Researcher: The target is a DUF2294 family protein from Bacillaceae, possibly just one domain of it: MNETSSEIEIRTLKRDIAQVYNRVNQEFYATGVRSQRVDVYDDRIIIFAKHKRVTAFKALSKNFWELTTYADAALIVEFKIKLKKIVEDVTGMKVISVLKDYDPESEDAVCVVIFDEKIL

The starting design is a nanobody: QVQLVETGGGLVQPGGSLRLSCTASGFKISKRNMNWVRQAPGKGLEWLSGISGSGGTTYYADSVKGRFTISRDNAKNTLYLQMNSLQPDDTAVYFCARSFTIGNLEDLAYWGQGTQVTVSS

The two are predicted to dock like this:
């Protein structure tokens, strides 16, 4: 009923970041996320997600593990570049770093977006 | 603490012009998305215009596109709304507000107190 200004900003930021992350995930992994949590802390946003590996990489990984390991890492690099741009456009804030990793066996992803100042 | 203060409202004749100002304190307007919203007597809120923090991209509701111009002076930490070709149905209380997303009324987090604009003969 009565949200404070900071509660509104947290809610809308989490909603918007979750939507952006899911959209970028669809672009790079051909699937959205099947579960997701977005936390806000000081100058950073922390995103936890679960999603499927690129199907071709999964199919190749047994016999071509070095190739698929490089491919997973390369996807992460491109994902971070795209995410940084979109997050800056949506939030109006400057992003100084995006950190991301993905474990294809557990299908877990973590991503941290670091801004040049406190969010709240 | 975040504060927004609107000034520049008043009485103006139909066809006239007016420039509203919104002075921010507690944050830099160059780093956050800013919005103008109005509320006509007995009516709901209407989003009018927004400007992004990074990049300074401007957005307008169809109802005011071509007549209103949003701008800012980062050195004065002040947001502006230049309103031209004013008509009686532009009579309203005008607010500036901060949000993470431009264009959605429910997302507006910090509001000014508003300034009255009256367009009448």
């Amino acid at each position: 009923m009565n949200e404070t200004s900071s509660e509104i900003e947290i809610r809308t930021l989490k909603r918007d970041i979750a939507q952006v992350y899911n959209r970028v995930n669809q672009e790079f992994y051909a699937t959205g996320v099947r579960s997701q949590r977005v936390d806000v802390y000081d100058d950073r946003i922390i995103i936890f997600a679960k999603h499927k590996r690129v199907t071709a990489f999964k199919a190749l990984s047994k016999n071509f593990w070095e190739l698929t390991t490089y491919a997973d890492a390369a996807l992460i690099v491109e994902f971070k570049i795209k995410l940084k741009k979109i997050v800056e456009d949506v939030t109006g804030m400057k992003v100084i770093s995006v950190l991301k990793d993905y474990d294809p066996e557990s299908e877990d992803a973590v991503c941290v977006v670091i801004f040049d100042e406190k969010i709240l | 603490q975040v504060q927004l203060v609107e000034t520049g409202g008043g009485l103006v004749q139909p066809g006239g012009s007016l420039r509203l100002s919104c002075t921010a304190s507690g944050f830099k307007i160059s780093k956050r998305n800013m919005n103008w919203v109005r509320q006509a007597p007995g009516k709901g809120l209407e989003w009018l215009s927004g400007i992004s923090g990074s990049g300074g991209t401007t957005y307008y509701a169809d109802s005011v596109k071509g007549r209103f111009t949003i701008s800012r002076d980062n050195a004065k930490n002040t947001l502006y709304l230049q309103m031209n070709s004013l008509q009686p149905d532009d009579t309203a209380v005008y607010f500036c507000a901060r949000s993470f997303t431009i264009g959605n009324l429910e997302d507006l987090a910090y509001w000014g107190q508003g300034t009255q604009v009256t367009v009448s003969s």

How does it sit on the target?

Modeller: Every structure and binding effect here is computed, not measured. Numbering runs sequentially along each chain, not by an antibody scheme.

The binder's CDR3 lies against a helical surface. Its F100 nestles among target E9, L13, T91, M93 and I119, while its A109 and Y110 rest on target S5 and E9. Binder R98 and D107 form salt bridges with target E9 and R15 respectively, and binder T101 hydrogen-bonds to target D16. In CDR1, K31 and R32 engage the target loop around E117, and N33 hydrogen-bonds to the backbone of target V90. In CDR2, S54 lies against target G92.

Researcher: The first step is R32K in the binder. Would you classify it as affinity-enhancing, affinity-reducing or neutral?

Modeller: Affinity-reducing, by prediction. Arginine lies against target M93, pairs with E117 and hydrogen-bonds to the backbone of K118 and I119. Lysine keeps only the I119 bond, suggesting that arginine's broad, flat guanidinium group matters beyond its charge. The starting sequence remains the working design.

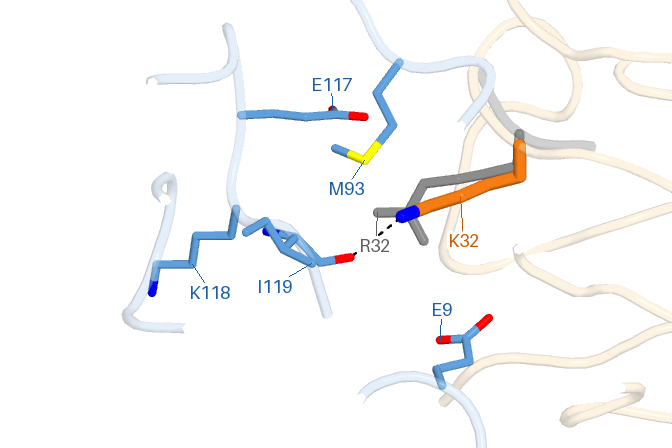
R32K near target M93, E117, K118 and I119, with the old side chain gray, the new one orange and target residues blue. Only one of the repeated predictions is pictured each time, with dashes for its possible hydrogen bonds; the text goes by what most predictions agree on, which may be fewer bonds.

Researcher: What is your verdict on K31D, F100R and N104Q together: a help, a hindrance or neither?

Modeller: A large predicted hindrance, with no reliable pose to inspect. Binder K31 had paired with target D116 and E117, which would probably repel aspartate, and F100R puts a charge into a largely nonpolar site. Binder N104 had only grazed target R15. The step cannot apportion the blame.

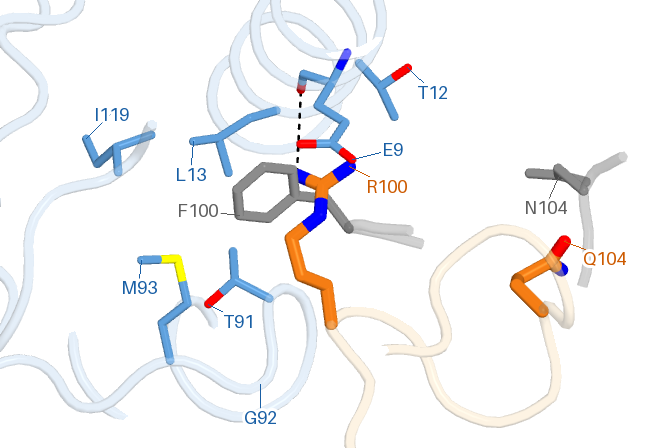
F100R and N104Q, with target E9, L13, T91, M93 and I119.

Researcher: Should N33F be avoided?

Modeller: Yes, predicted binding drops. Phenylalanine cannot make asparagine's hydrogen bond to the target V90 backbone, and merely brushes D89, V90 and T91. Binder T101 and D107 gain contacts, but binder R32 and F100 lose some, so the extra bulk seems a poor trade.

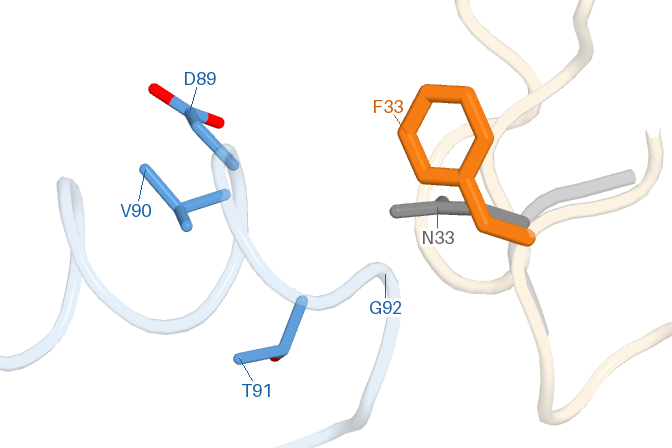
N33F beside target D89, V90, T91 and G92.

Researcher: How would you classify S52T with S54T?

Modeller: Affinity-enhancing in the model, and both enter the working design. Binder T54 keeps serine's packing and backbone-to-backbone hydrogen bond with target G92, and adds further hydrogen bonding to that backbone. Binder position 52, previously without a steady contact, now grazes target D89. Branched threonines may also steady the loop, though neither substitution is tested alone.

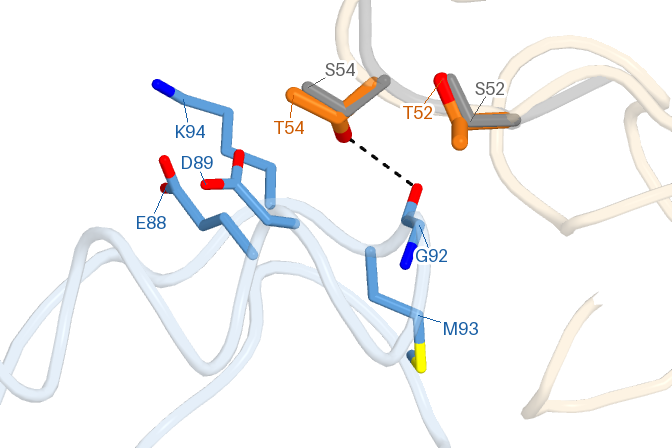
S52T and S54T near target E88, D89, G92, M93 and K94.

Researcher: Is K31T with F100N a help, a hindrance or neither?

Modeller: A severe hindrance to predicted binding, and the variant cannot be placed with confidence. Threonine lacks the charge that paired with target D116 and E117, and asparagine is a small, polar replacement for the ring against target L13 and M93. Either or both could be responsible.

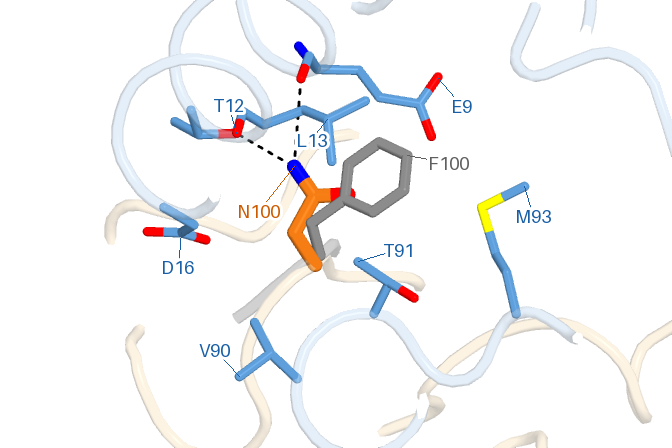
F100N among target E9, L13, T91 and M93.

Researcher: Should R32Q be avoided?

Modeller: Yes, computed binding falls sharply, and no dependable pose emerges. Glutamine can donate hydrogen bonds, but it is shorter and uncharged. It cannot replace the salt bridge to target E117, and may not reach the backbone of K118 and I119.

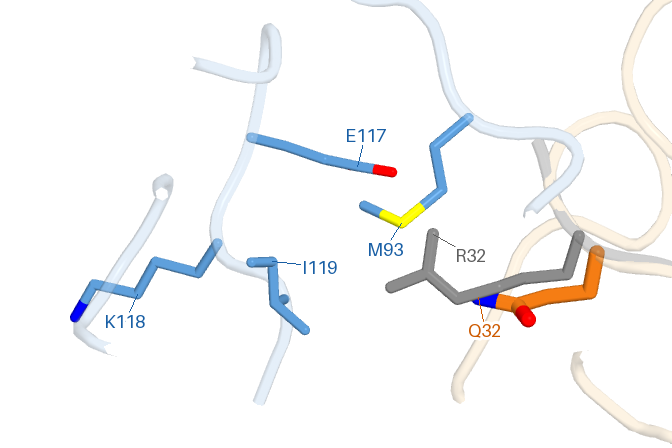
R32Q with target M93, E117, K118 and I119.

Researcher: Classify the variant combining K31L, F100I and A109H.

Modeller: Predicted to be strongly affinity-reducing. Its placement is uncertain, so I can only infer from the old contacts. Leucine forfeits the salt bridges to target D116 and E117, isoleucine is hydrophobic but lacks the flat ring, and histidine may crowd the spot where alanine met target S5, I8 and E9.

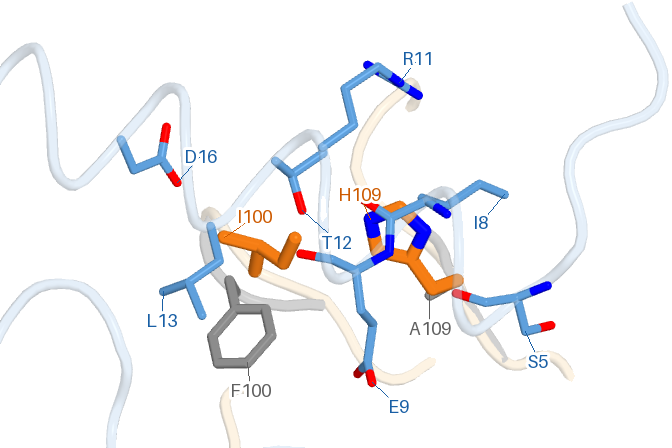
F100I and A109H laid onto the earlier design's pose, with target S5, I8, E9 and L13.

Researcher: And your verdict on A109M alone?

Modeller: A major hindrance, the prediction says. Alanine fits against target S5, I8 and E9 while its backbone hydrogen-bonds to S5. Methionine yields no trustworthy pose, but a backbone that close to the helix probably leaves little room for a long side chain.

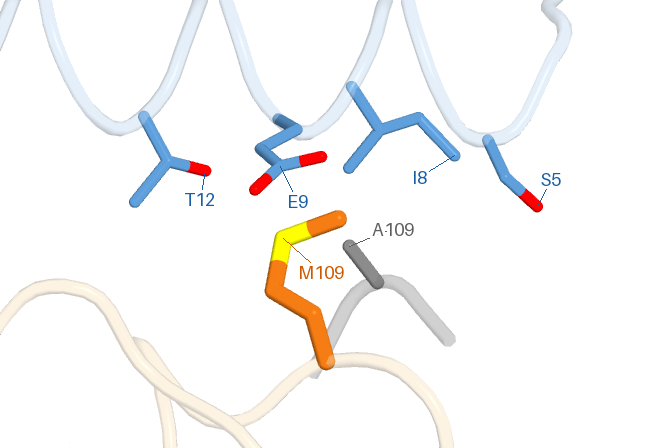
A109M beside target S5, I8, E9 and T12.

Researcher: Should the combination of K28T, N104R and L105I be avoided?

Modeller: No, it boosts predicted binding, and all three are carried forward. The contacts explain little. Binder positions 28 and 105 have no steady target contact before or after, and position 104 now brings a positive charge near target R15, which would normally be unfavorable. Binder T101 does gain a hydrogen bond to that arginine, so the benefit may be indirect.

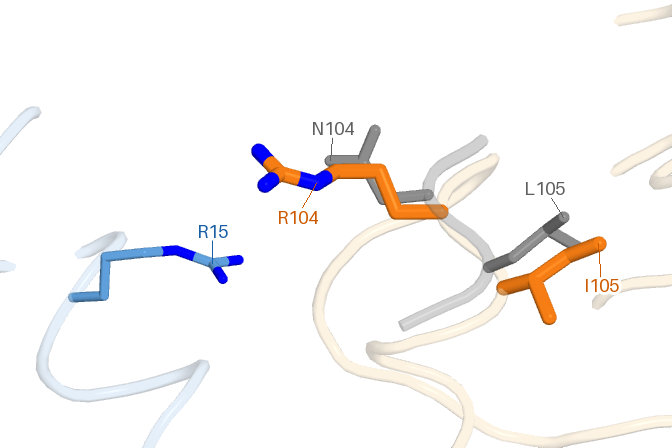
N104R and L105I, with target R15.

Researcher: Is S99G affinity-enhancing, affinity-reducing or neutral?

Modeller: Affinity-enhancing as modelled, so it joins the working design. Serine had no steady target contact, and glycine only skims target E9, but binder N33 gains a hydrogen bond to the target T91 backbone. Glycine's small size and backbone freedom may let the binder settle more closely.

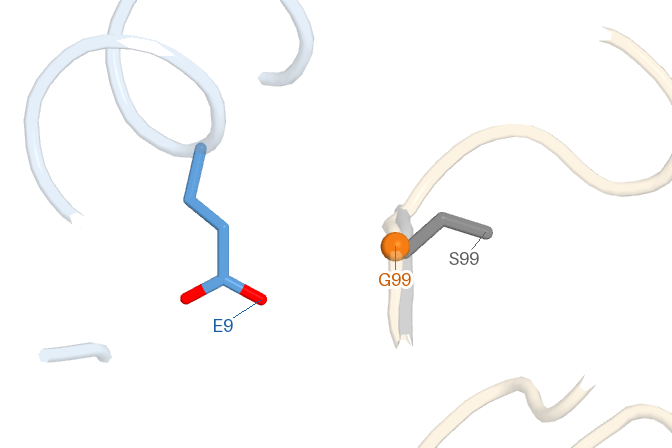
S99G near target E9.

Researcher: Does R32W help, hinder or do neither?

Modeller: It greatly hinders predicted binding. Tryptophan still lies against target M93 but gives up the polar links to E117, K118 and I119. Binder N33 and T101 lose hydrogen bonds too, and new packing between binder K31 and target D116 apparently cannot compensate.

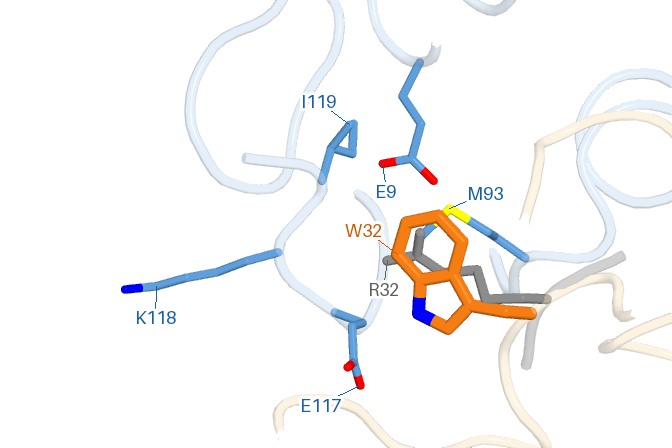
R32W with target M93, E117, K118 and I119.

Researcher: Should F100Y be avoided?

Modeller: Yes, binding is expected to drop. Tyrosine keeps most of the ring's contacts, but exchanges packing against target I119 for a hydrogen bond to its backbone. A salt bridge that the working design has between binder D107 and target R11 also disappears. Burying a hydroxyl may cost more than the new bond repays.

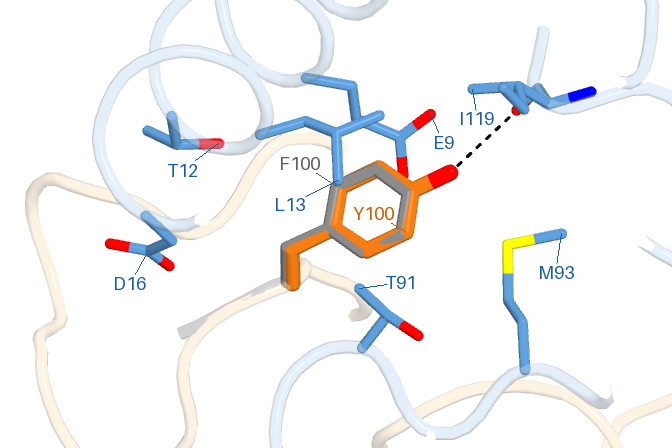
F100Y among target E9, L13, T91, M93 and I119.

Researcher: How do you classify R32K together with R98N?

Modeller: Strongly affinity-reducing in the prediction. Lysine again holds only the target I119 backbone, and asparagine loses the salt bridge to target E9. Binder R104 picks up target D16, but binder N33 and T101 shed hydrogen bonds. The drop exceeds that of R32K alone, which hints that binder R98 matters, although the working design has changed since then.

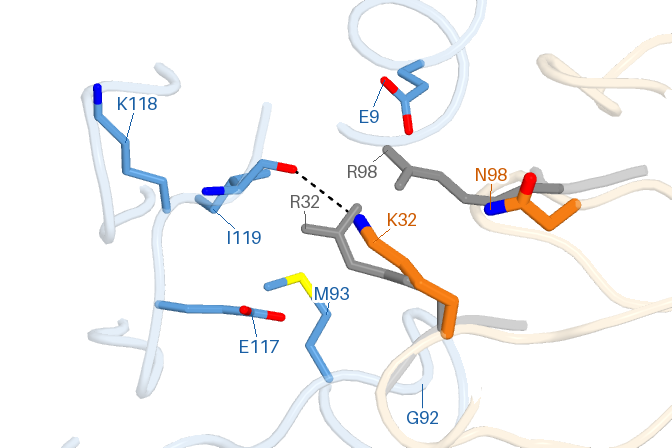
R32K and R98N, with target E9, M93, E117 and I119.

Researcher: Could you give me your verdict on G53I, F100W and D107P?

Modeller: A large computed hindrance. Isoleucine presses against target G92 and M93, where glycine only grazed G92, and tryptophan reaches target L120 but leaves T91. Proline stays against target T12 without aspartate's salt bridges to R11 and R15. Binder R104 and E106 gain salt bridges, while binder K31 and R32 lose contacts. The added bulk may disturb CDR1, but no single cause is isolated.

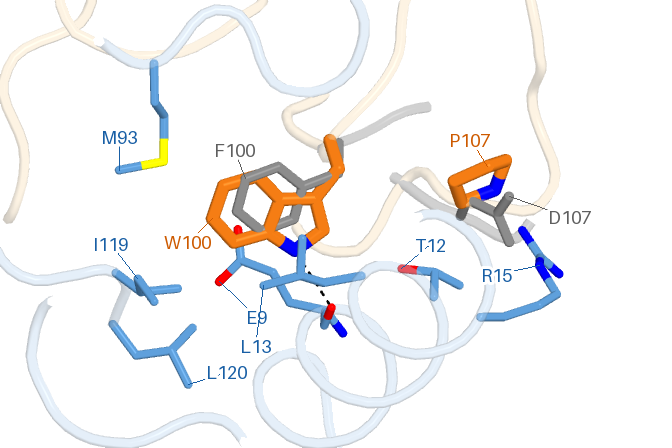
F100W and D107P, with target E9, T12, R15, M93 and L120.

Researcher: Should R32F with D107K and Y110Q be avoided?

Modeller: Yes, modelled binding drops steeply, leaving no credible pose. Phenylalanine cannot supply arginine's polar bonds, lysine would face the positive target R11 and R15, and glutamine removes the ring that rested on target S5 and E9. Each is a plausible contributor.

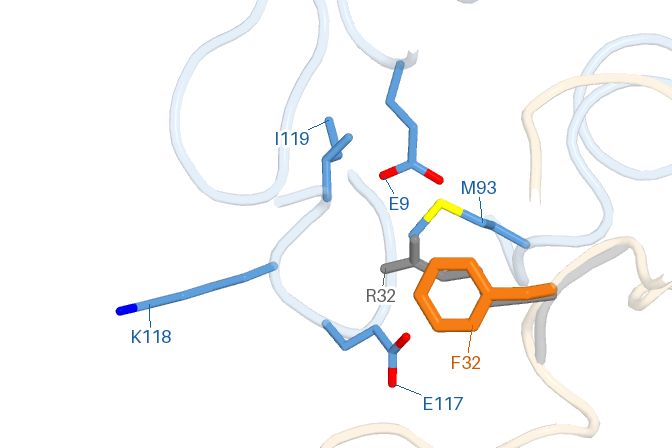
R32F laid onto the earlier design's pose, with target M93, E117, K118 and I119.

Researcher: Where would you class T57N with T58I?

Modeller: About neutral for predicted affinity, so the working design stays as it is. Neither CDR2 position makes a lasting target contact before or after, which probably explains the tolerance.

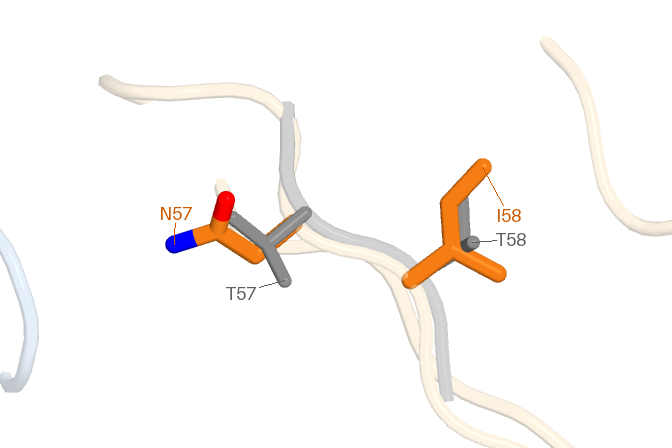
T57N and T58I, with no target residue close enough to draw.

Researcher: Is T54S with F100R a help, a hindrance or neither?

Modeller: A heavy hindrance to predicted binding. Serine gives up threonine's extra hydrogen bonding to target G92. Arginine bonds to the target E9 backbone and lies along E9, T12 and L13, but abandons T91, M93 and I119. Binder K31, N33 and T101 lose polar contacts as well. The lost nonpolar packing probably matters, though the two substitutions cannot be separated.

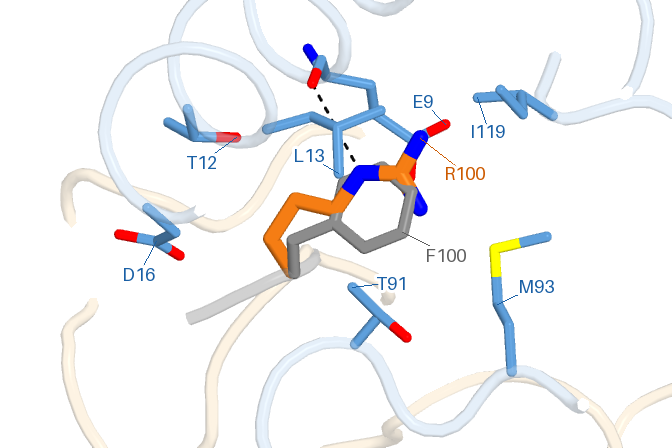
F100R among target E9, T12, L13, T91, M93 and I119.

Researcher: Which design is best overall?

Modeller: The one carrying K28T, S52T, S54T, S99G, N104R and L105I. It is predicted to bind far better than the start, with a confidently modelled interface: QVQLVETGGGLVQPGGSLRLSCTASGFTISKRNMNWVRQAPGKGLEWLSGITGTGGTTYYADSVKGRFTISRDNAKNTLYLQMNSLQPDDTAVYFCARGFTIGRIEDLAYWGQGTQVTVSS

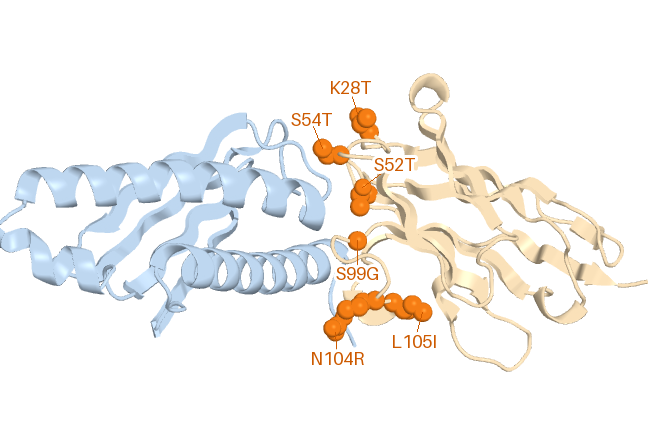
The final complex, with the target pale blue, the binder pale orange and side chains that differ from the start as orange spheres.

Researcher: So what does this target want from a binder?

Modeller: The predictions favor arginine at binder position 32 for the target's E117 loop, phenylalanine at 100 for the patch around target L13, M93 and I119, a hydrogen-bonding asparagine at 33, and a small alanine at 109 against the helix. Single substitutions support each of these.

On less direct evidence, they favor keeping the charge pairs: binder K31 with target D116 and E117, binder R98 with target E9, and binder D107 with target R11 and R15. Binder T101 adds hydrogen bonds, and binder Y110 adds packing.

The predicted gains come from around this core: glycine at binder position 99, threonines at 52 and 54 as a pair, and K28T, N104R and L105I as a group. The predictions argue against bulk at 33 or 109, polar or charged groups at 100, and replacing the arginine at 32, even with lysine.